Q: The target is an OmpA-like domain-containing protein from Pseudomonas, and the starting design is a 64-residue minibinder.

Target sequence: MKEELRQKGMDATTSLDTVTGRQMMTIQAPSDIAFSTASADLQPAAFQGLSAIANALKDQPNLRLEITGHTDSKGSLQFNNMLSYARAQAVAQYLYAAGVPARAIAVRGVGPSMPIATDSTAQGRAQNRRVEIQIKQG

Starting design: MKLSLPFKIQDFLKKYREDDPEEFFDMIKLLLFIVRASNFPEEEKERAIRILEEELERARRRLQ

Predicted structure:
């Protein structure tokens, strides 16, 4: 799964969930690949990676997904909060349609409040424009 | 007391209608997506969608 996701531009890392002490996985999906500008319309380039995630989770009833949308800091705060939430929800809808139970999926948008790179460069802003999918045991 | 979805939509539109017209137009499109994906009762969703579609057309004309 990790190598297939990397081939689709979705970086996946494994870490320790400090609350439970169990393994968790964080997948970062670049929004520039997954969505059109200023929209929550998923592009076909995202489908194979998201389907791989859904297939890995179908037989895992104890797993939970937290899907968090992020933006860079360009544009108004209200718009970015809505965009990040709508993008996370679009990912959740795709995973639900692919067989992930709705009760396993939590969605939020945080706009620009949790950057992973500097907003002062185009490269940093591109890294901040992302949807993060955290897969952890429930 | 919870307000109905059509009321919440009208309140949002009133608050942001005079802001950046391109952002407002995109906000309406995002709201349509969010409302369609929501768990609100279908009758409330239909009313909210009608309100949003009318506002979308007005906002589109303002950008021309």

How does the binder sit?

A: Its second helix lies along a helix of the target and the neighboring loops. At one end, binder Glu23 hydrogen-bonds to target Ser76. In the middle, binder Met27 and Leu30 cover target Phe79 and Met82. Farther along, binder Phe33, Ile34 and Ala37 meet the surface around target Ala86 and Gln89. From the first helix, binder Phe12 and Tyr16 reach target Met82 and Gln78, respectively. Every structure and change in binding described here is a prediction, not a measurement.

Q: With that design as the baseline, what does F12M do?

A: It is predicted to destabilize the complex. Binder Phe12 rests against target Met82, and a flexible methionine may replace that ring poorly. The mutant cannot be placed reliably on the target, so its contacts are unknown.

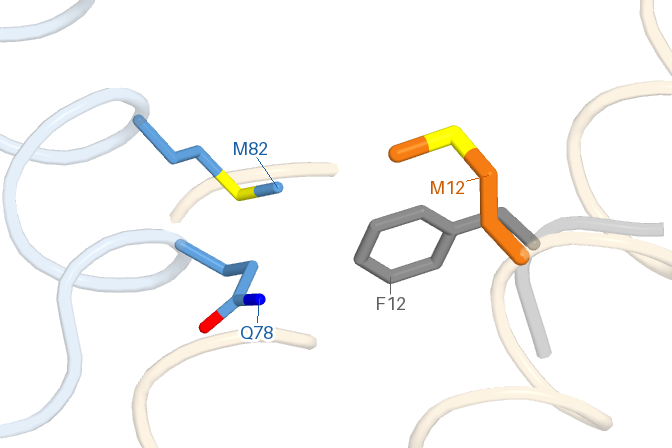
F12M near target Gln78 and Met82, with the old side chain in gray, the new one in orange and target residues in blue. Each close-up shows one of several predicted models, with close polar atoms joined by dashes; the description keeps to bonds found in a majority of the models.

Q: What about L32I, in the second helix?

A: This is predicted to stabilize the complex, and it becomes the baseline. Neither side chain makes a lasting contact with the target. Elsewhere, binder Ile34 gains target Met82, while binder Met27 loses target Gln78. The different branching may adjust how the helix sits, but the contacts give no clear explanation.

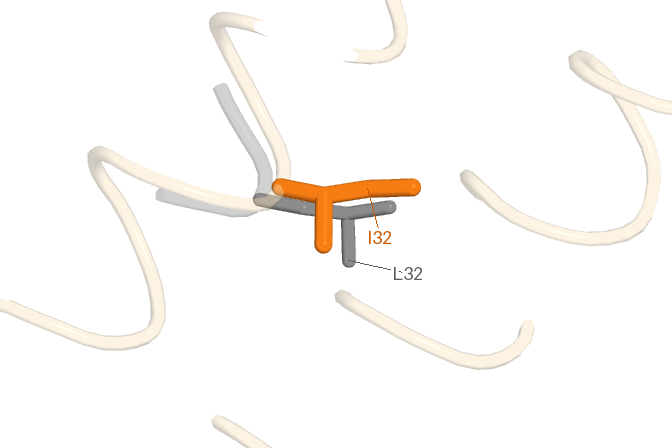
L32I, with no target residue near enough to be drawn.

Q: And E23L together with F33Y?

A: The pair is predicted to destabilize the complex greatly. Binder Leu23 touches target Ser76 and Phe79 but cannot form glutamate's hydrogen bonds. Binder Tyr33 hydrogen-bonds to target Gln93 and the backbone of Ala90, while giving up target Ala40 and Gln89. This mutant alone cannot show which mutation is responsible.

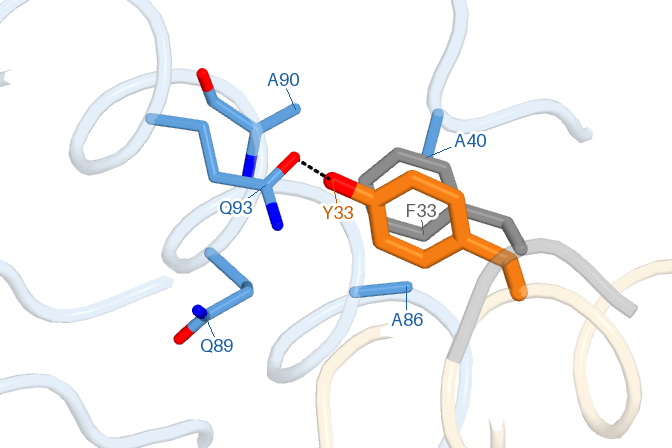
F33Y among target Ala40, Ala86, Gln89, Ala90 and Gln93.

Q: How does M27F fare?

A: The prediction is a less stable complex. Both side chains lie against target Phe79 and Met82, so the contacts do not explain it. Possibly a flexible methionine fits between them better than a rigid ring.

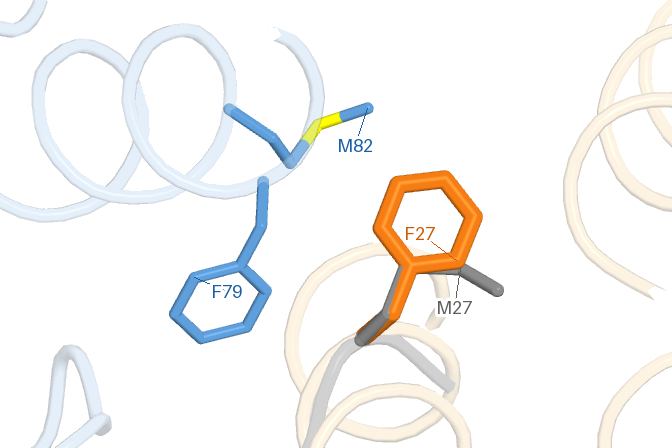
M27F beside target Phe79 and Met82.

Q: What happens with A37L?

A: It is predicted to destabilize the complex strongly. Binder Ala37 touches target Gln89, whereas leucine reaches target Gln93 instead. Binder Leu30 also loses target Ser39, and binder Ile34 loses target Tyr85, suggesting that the larger side chain nudges the helix out of place.

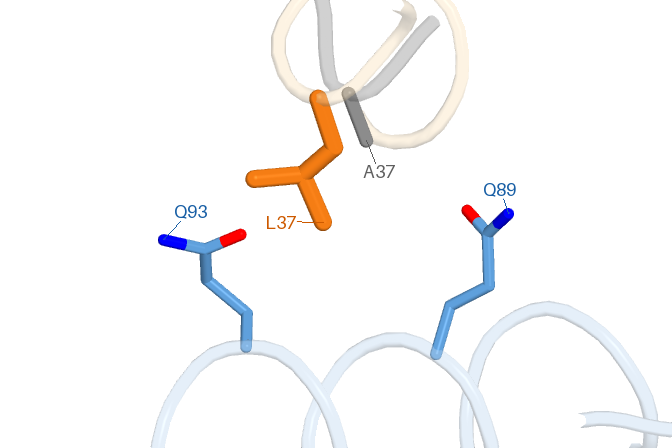
A37L with target Gln89 and Gln93.

Q: What does F33Y do on its own?

A: A large destabilization is predicted. Binder Phe33 sits among target Ala40, Ala86, Gln89 and Ala90. Tyrosine adds a hydrogen bond to target Gln93 but leaves Ala86 and Gln89. Accommodating the hydroxyl probably pulls the ring off this alanine-rich surface, at a cost the new bond does not repay.

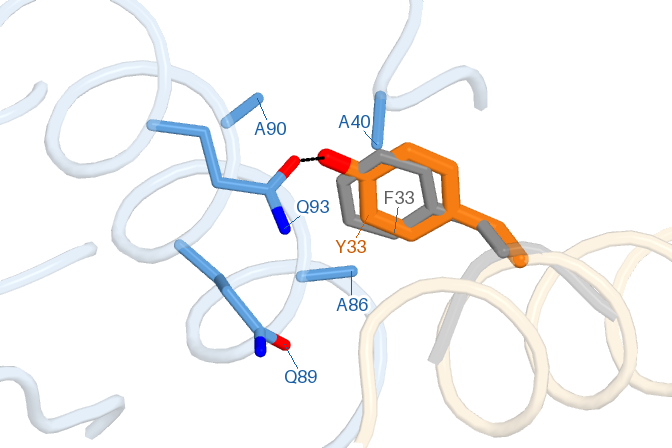
F33Y with target Ala40, Ala86, Gln89, Ala90 and Gln93.

Q: And E23L on its own?

A: It too is predicted to destabilize the complex greatly. The hydrogen bonds to target Ser76 disappear, and the binder adopts a different position, with its Leu23 against target Gln48 and Gly49. This suggests that glutamate helps fix where the helix docks.

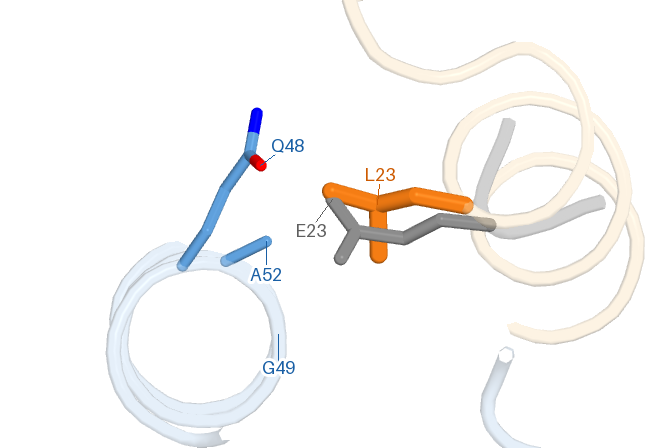
E23L near target Gln48, Gly49 and Ala52, with the old binder superimposed on the new pose.

Q: What if the mutation is E23Q?

A: That is predicted to destabilize the complex, though less than leucine. Binder Gln23 keeps a hydrogen bond to target Ser76 and contact with Phe79, but loses the bond to the serine's backbone. A carboxylate accepts hydrogen bonds through both oxygens, which may suit this loop better than an amide.

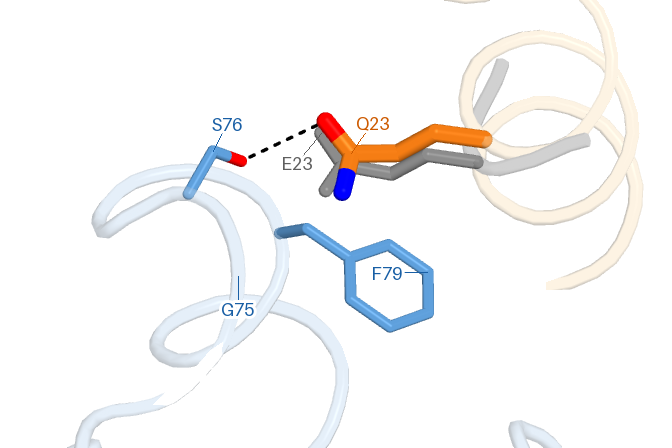
E23Q beside target Gly75, Ser76 and Phe79.

Q: How about E23A?

A: The complex is predicted to be far less stable, and no dependable binding position emerges. Alanine has no polar group to offer target Ser76 and little reach toward Phe79, which plausibly accounts for the loss.

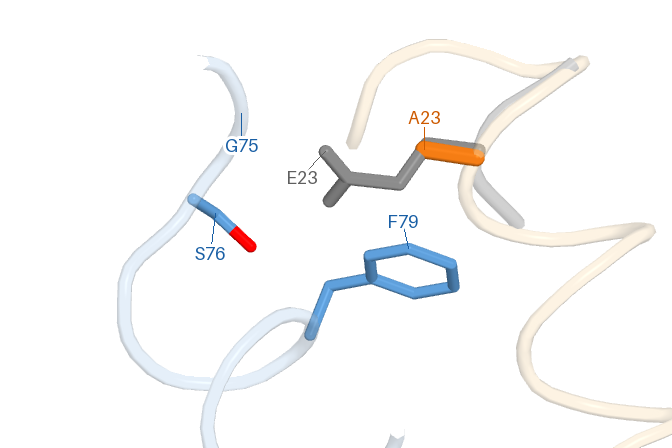
E23A overlaid on the baseline pose, near target Gly75, Ser76 and Phe79.

Q: What does L30P do?

A: It is predicted to destabilize the complex severely. Binder Leu30 is central, touching target Ser39, Phe79, Met82 and Leu83. The mutant's placement is uncertain, but proline lacks the backbone NH that a helix uses, so it probably distorts the helix as well as removing nonpolar bulk.

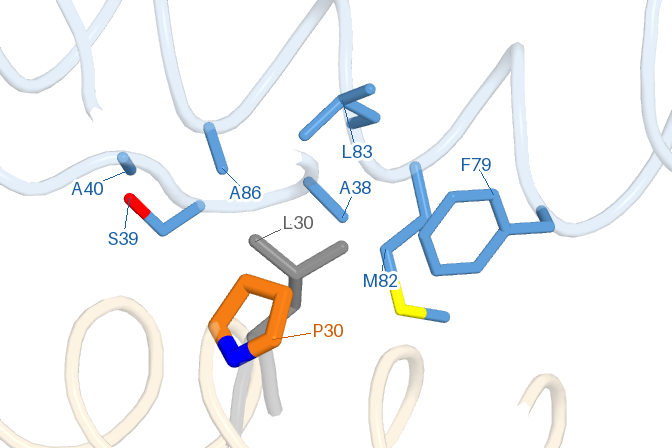
L30P overlaid on the baseline pose, among target residues including Ser39, Phe79, Met82 and Leu83.

Q: And E23W?

A: Strong destabilization is predicted, with no trustworthy arrangement of the two proteins. Tryptophan cannot accept hydrogen bonds from target Ser76 as glutamate does, and its large ring apparently offers no substitute.

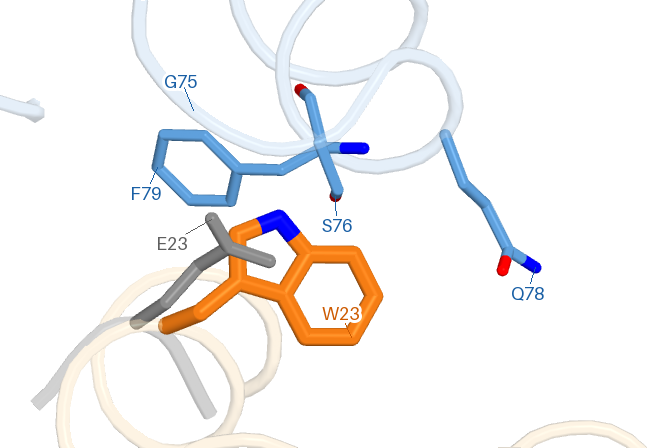
E23W overlaid on the baseline pose, near target Gly75, Ser76, Gln78 and Phe79.

Q: What comes of A37V?

A: It is predicted to stabilize the complex, and it joins L32I in the baseline. Binder Val37 keeps target Gln89 and adds Gln93. Alanine touches only the former and leucine only the latter, so valine seems to have the size and shape to span them.

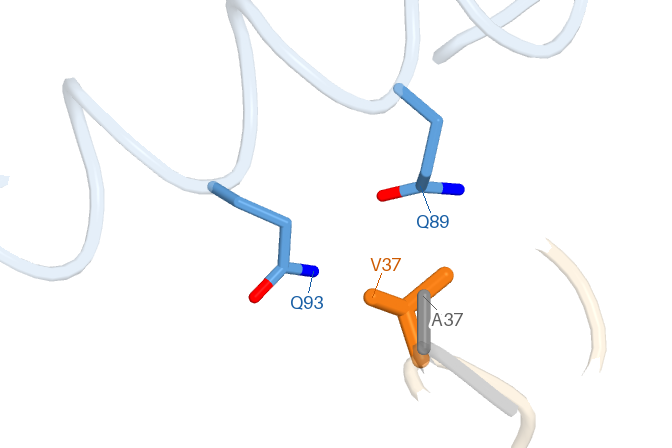
A37V with target Gln89 and Gln93.

Q: What about Y16L, in the first helix?

A: This mutation is predicted to destabilize the complex greatly. Binder Tyr16 lies against target Gln78, and leucine may be too short to do so, or may support the binder's fold less well. The mutant's position is too uncertain to tell.

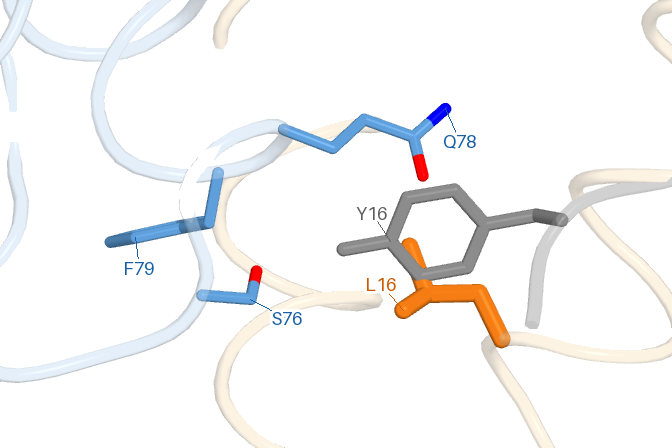
Y16L overlaid on the baseline pose, near target Ser76, Gln78 and Phe79.

Q: And D26E combined with V37A?

A: Together they are predicted to destabilize the complex sharply. Binder Glu26 touches target Ala38 and Phe79, just as aspartate does, while binder Ala37 gives up target Gln93. Undoing A37V probably explains part of the loss. The longer acid may add to it, though its contacts do not show how.

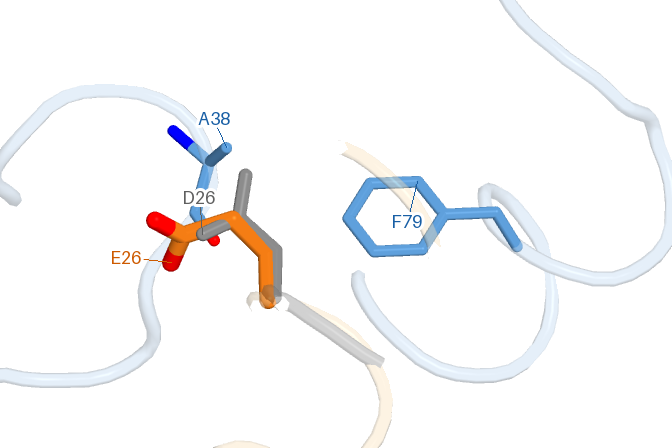
D26E beside target Ala38 and Phe79.

Q: How do I28L and I34L fare together?

A: They are predicted to stabilize the complex, and both enter the baseline. Binder position 28 has no persistent target contact either way. Binder Leu34 keeps target Tyr85 and Ala86 and trades Met82 for Gln89. Binder Leu30 gains target Ala86, while binder Asp26 and Leu31 lose target Ala38 and Met82, respectively. The helix may settle more snugly around target Ala86, but neither mutation can be credited alone.

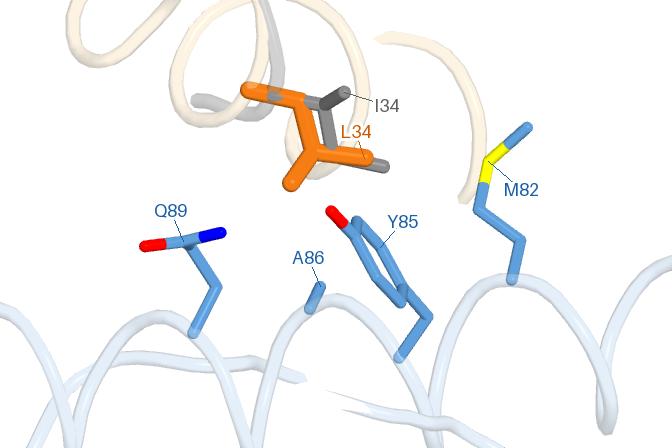
I34L among target Met82, Tyr85, Ala86 and Gln89.

Q: What does E43D do, in the third helix?

A: Predicted stability is essentially unchanged, so the baseline keeps Glu43. Neither acid engages the target consistently, which fits the neutral result.

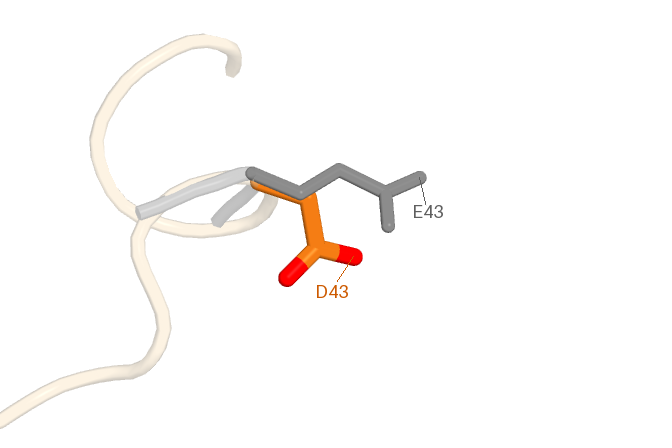
E43D, with no target residue near enough to be drawn.

Q: And V37N?

A: It is predicted to destabilize the complex. Binder Asn37 keeps target Gln93 but loses Gln89. Binder Leu34 also loses target Gln89, and binder Leu30 leaves target Ala40 and Ala86, although binder Met27 and Leu31 regain target Gln78 and Met82, respectively. A polar amide probably sits less well than valine against the glutamines' carbon chains.

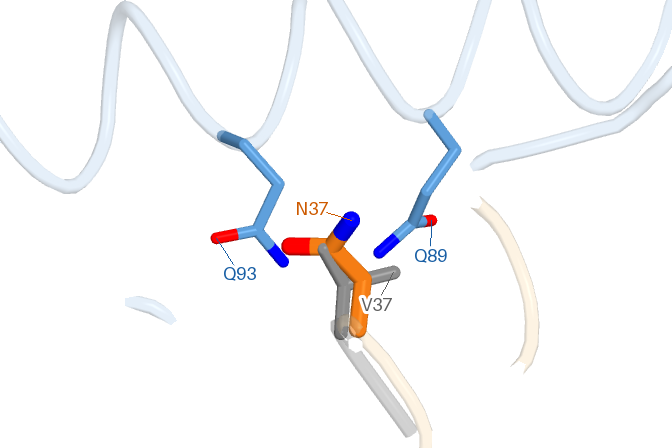
V37N with target Gln89 and Gln93.

Q: Which design comes out best overall?

A: The one carrying I28L, L32I, I34L and A37V. It is predicted to form a far more stable complex than the starting design, and its interface is modelled with confidence.

Final design: MKLSLPFKIQDFLKKYREDDPEEFFDMLKLLIFLVRVSNFPEEEKERAIRILEEELERARRRLQ

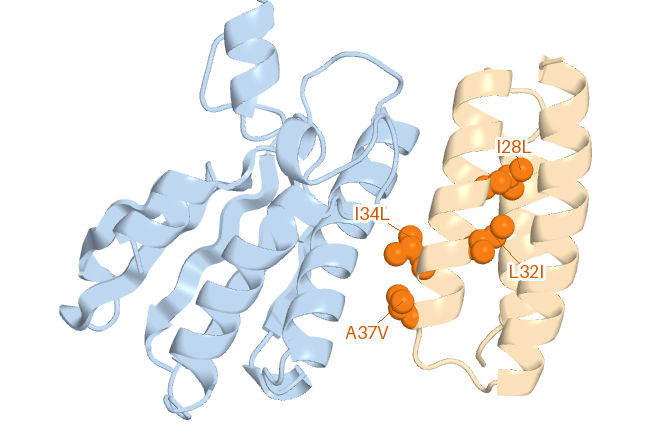
The whole final complex, with the target in pale blue, the binder in pale orange and the side chains that differ from the start as orange spheres.

Q: What does this target want from a binder?

A: The predictions favor a helix with a nonpolar face and a polar anchor at one end. The anchor is binder Glu23, whose carboxylate bonds to the side chain and backbone of target Ser76. Glutamine falls short there, and leucine, alanine and tryptophan fall far shorter.

Along the binder's face, they favor flexible Met27 and aliphatic Leu30 over target Phe79 and Met82, an unsubstituted Phe33 ring on the target's alanines, and compact Val37 against target Gln89 and Gln93. Binder Leu34 is favored in company with Leu28, and Ile32 appears to help indirectly. The binder's aromatic Phe12 and Tyr16 are worth keeping, as is Asp26 on weaker evidence.

On the binder, the predictions argue against proline at 30, a phenyl ring at 27, a hydroxyl on the ring at 33, and either leucine's bulk or asparagine's polarity at 37.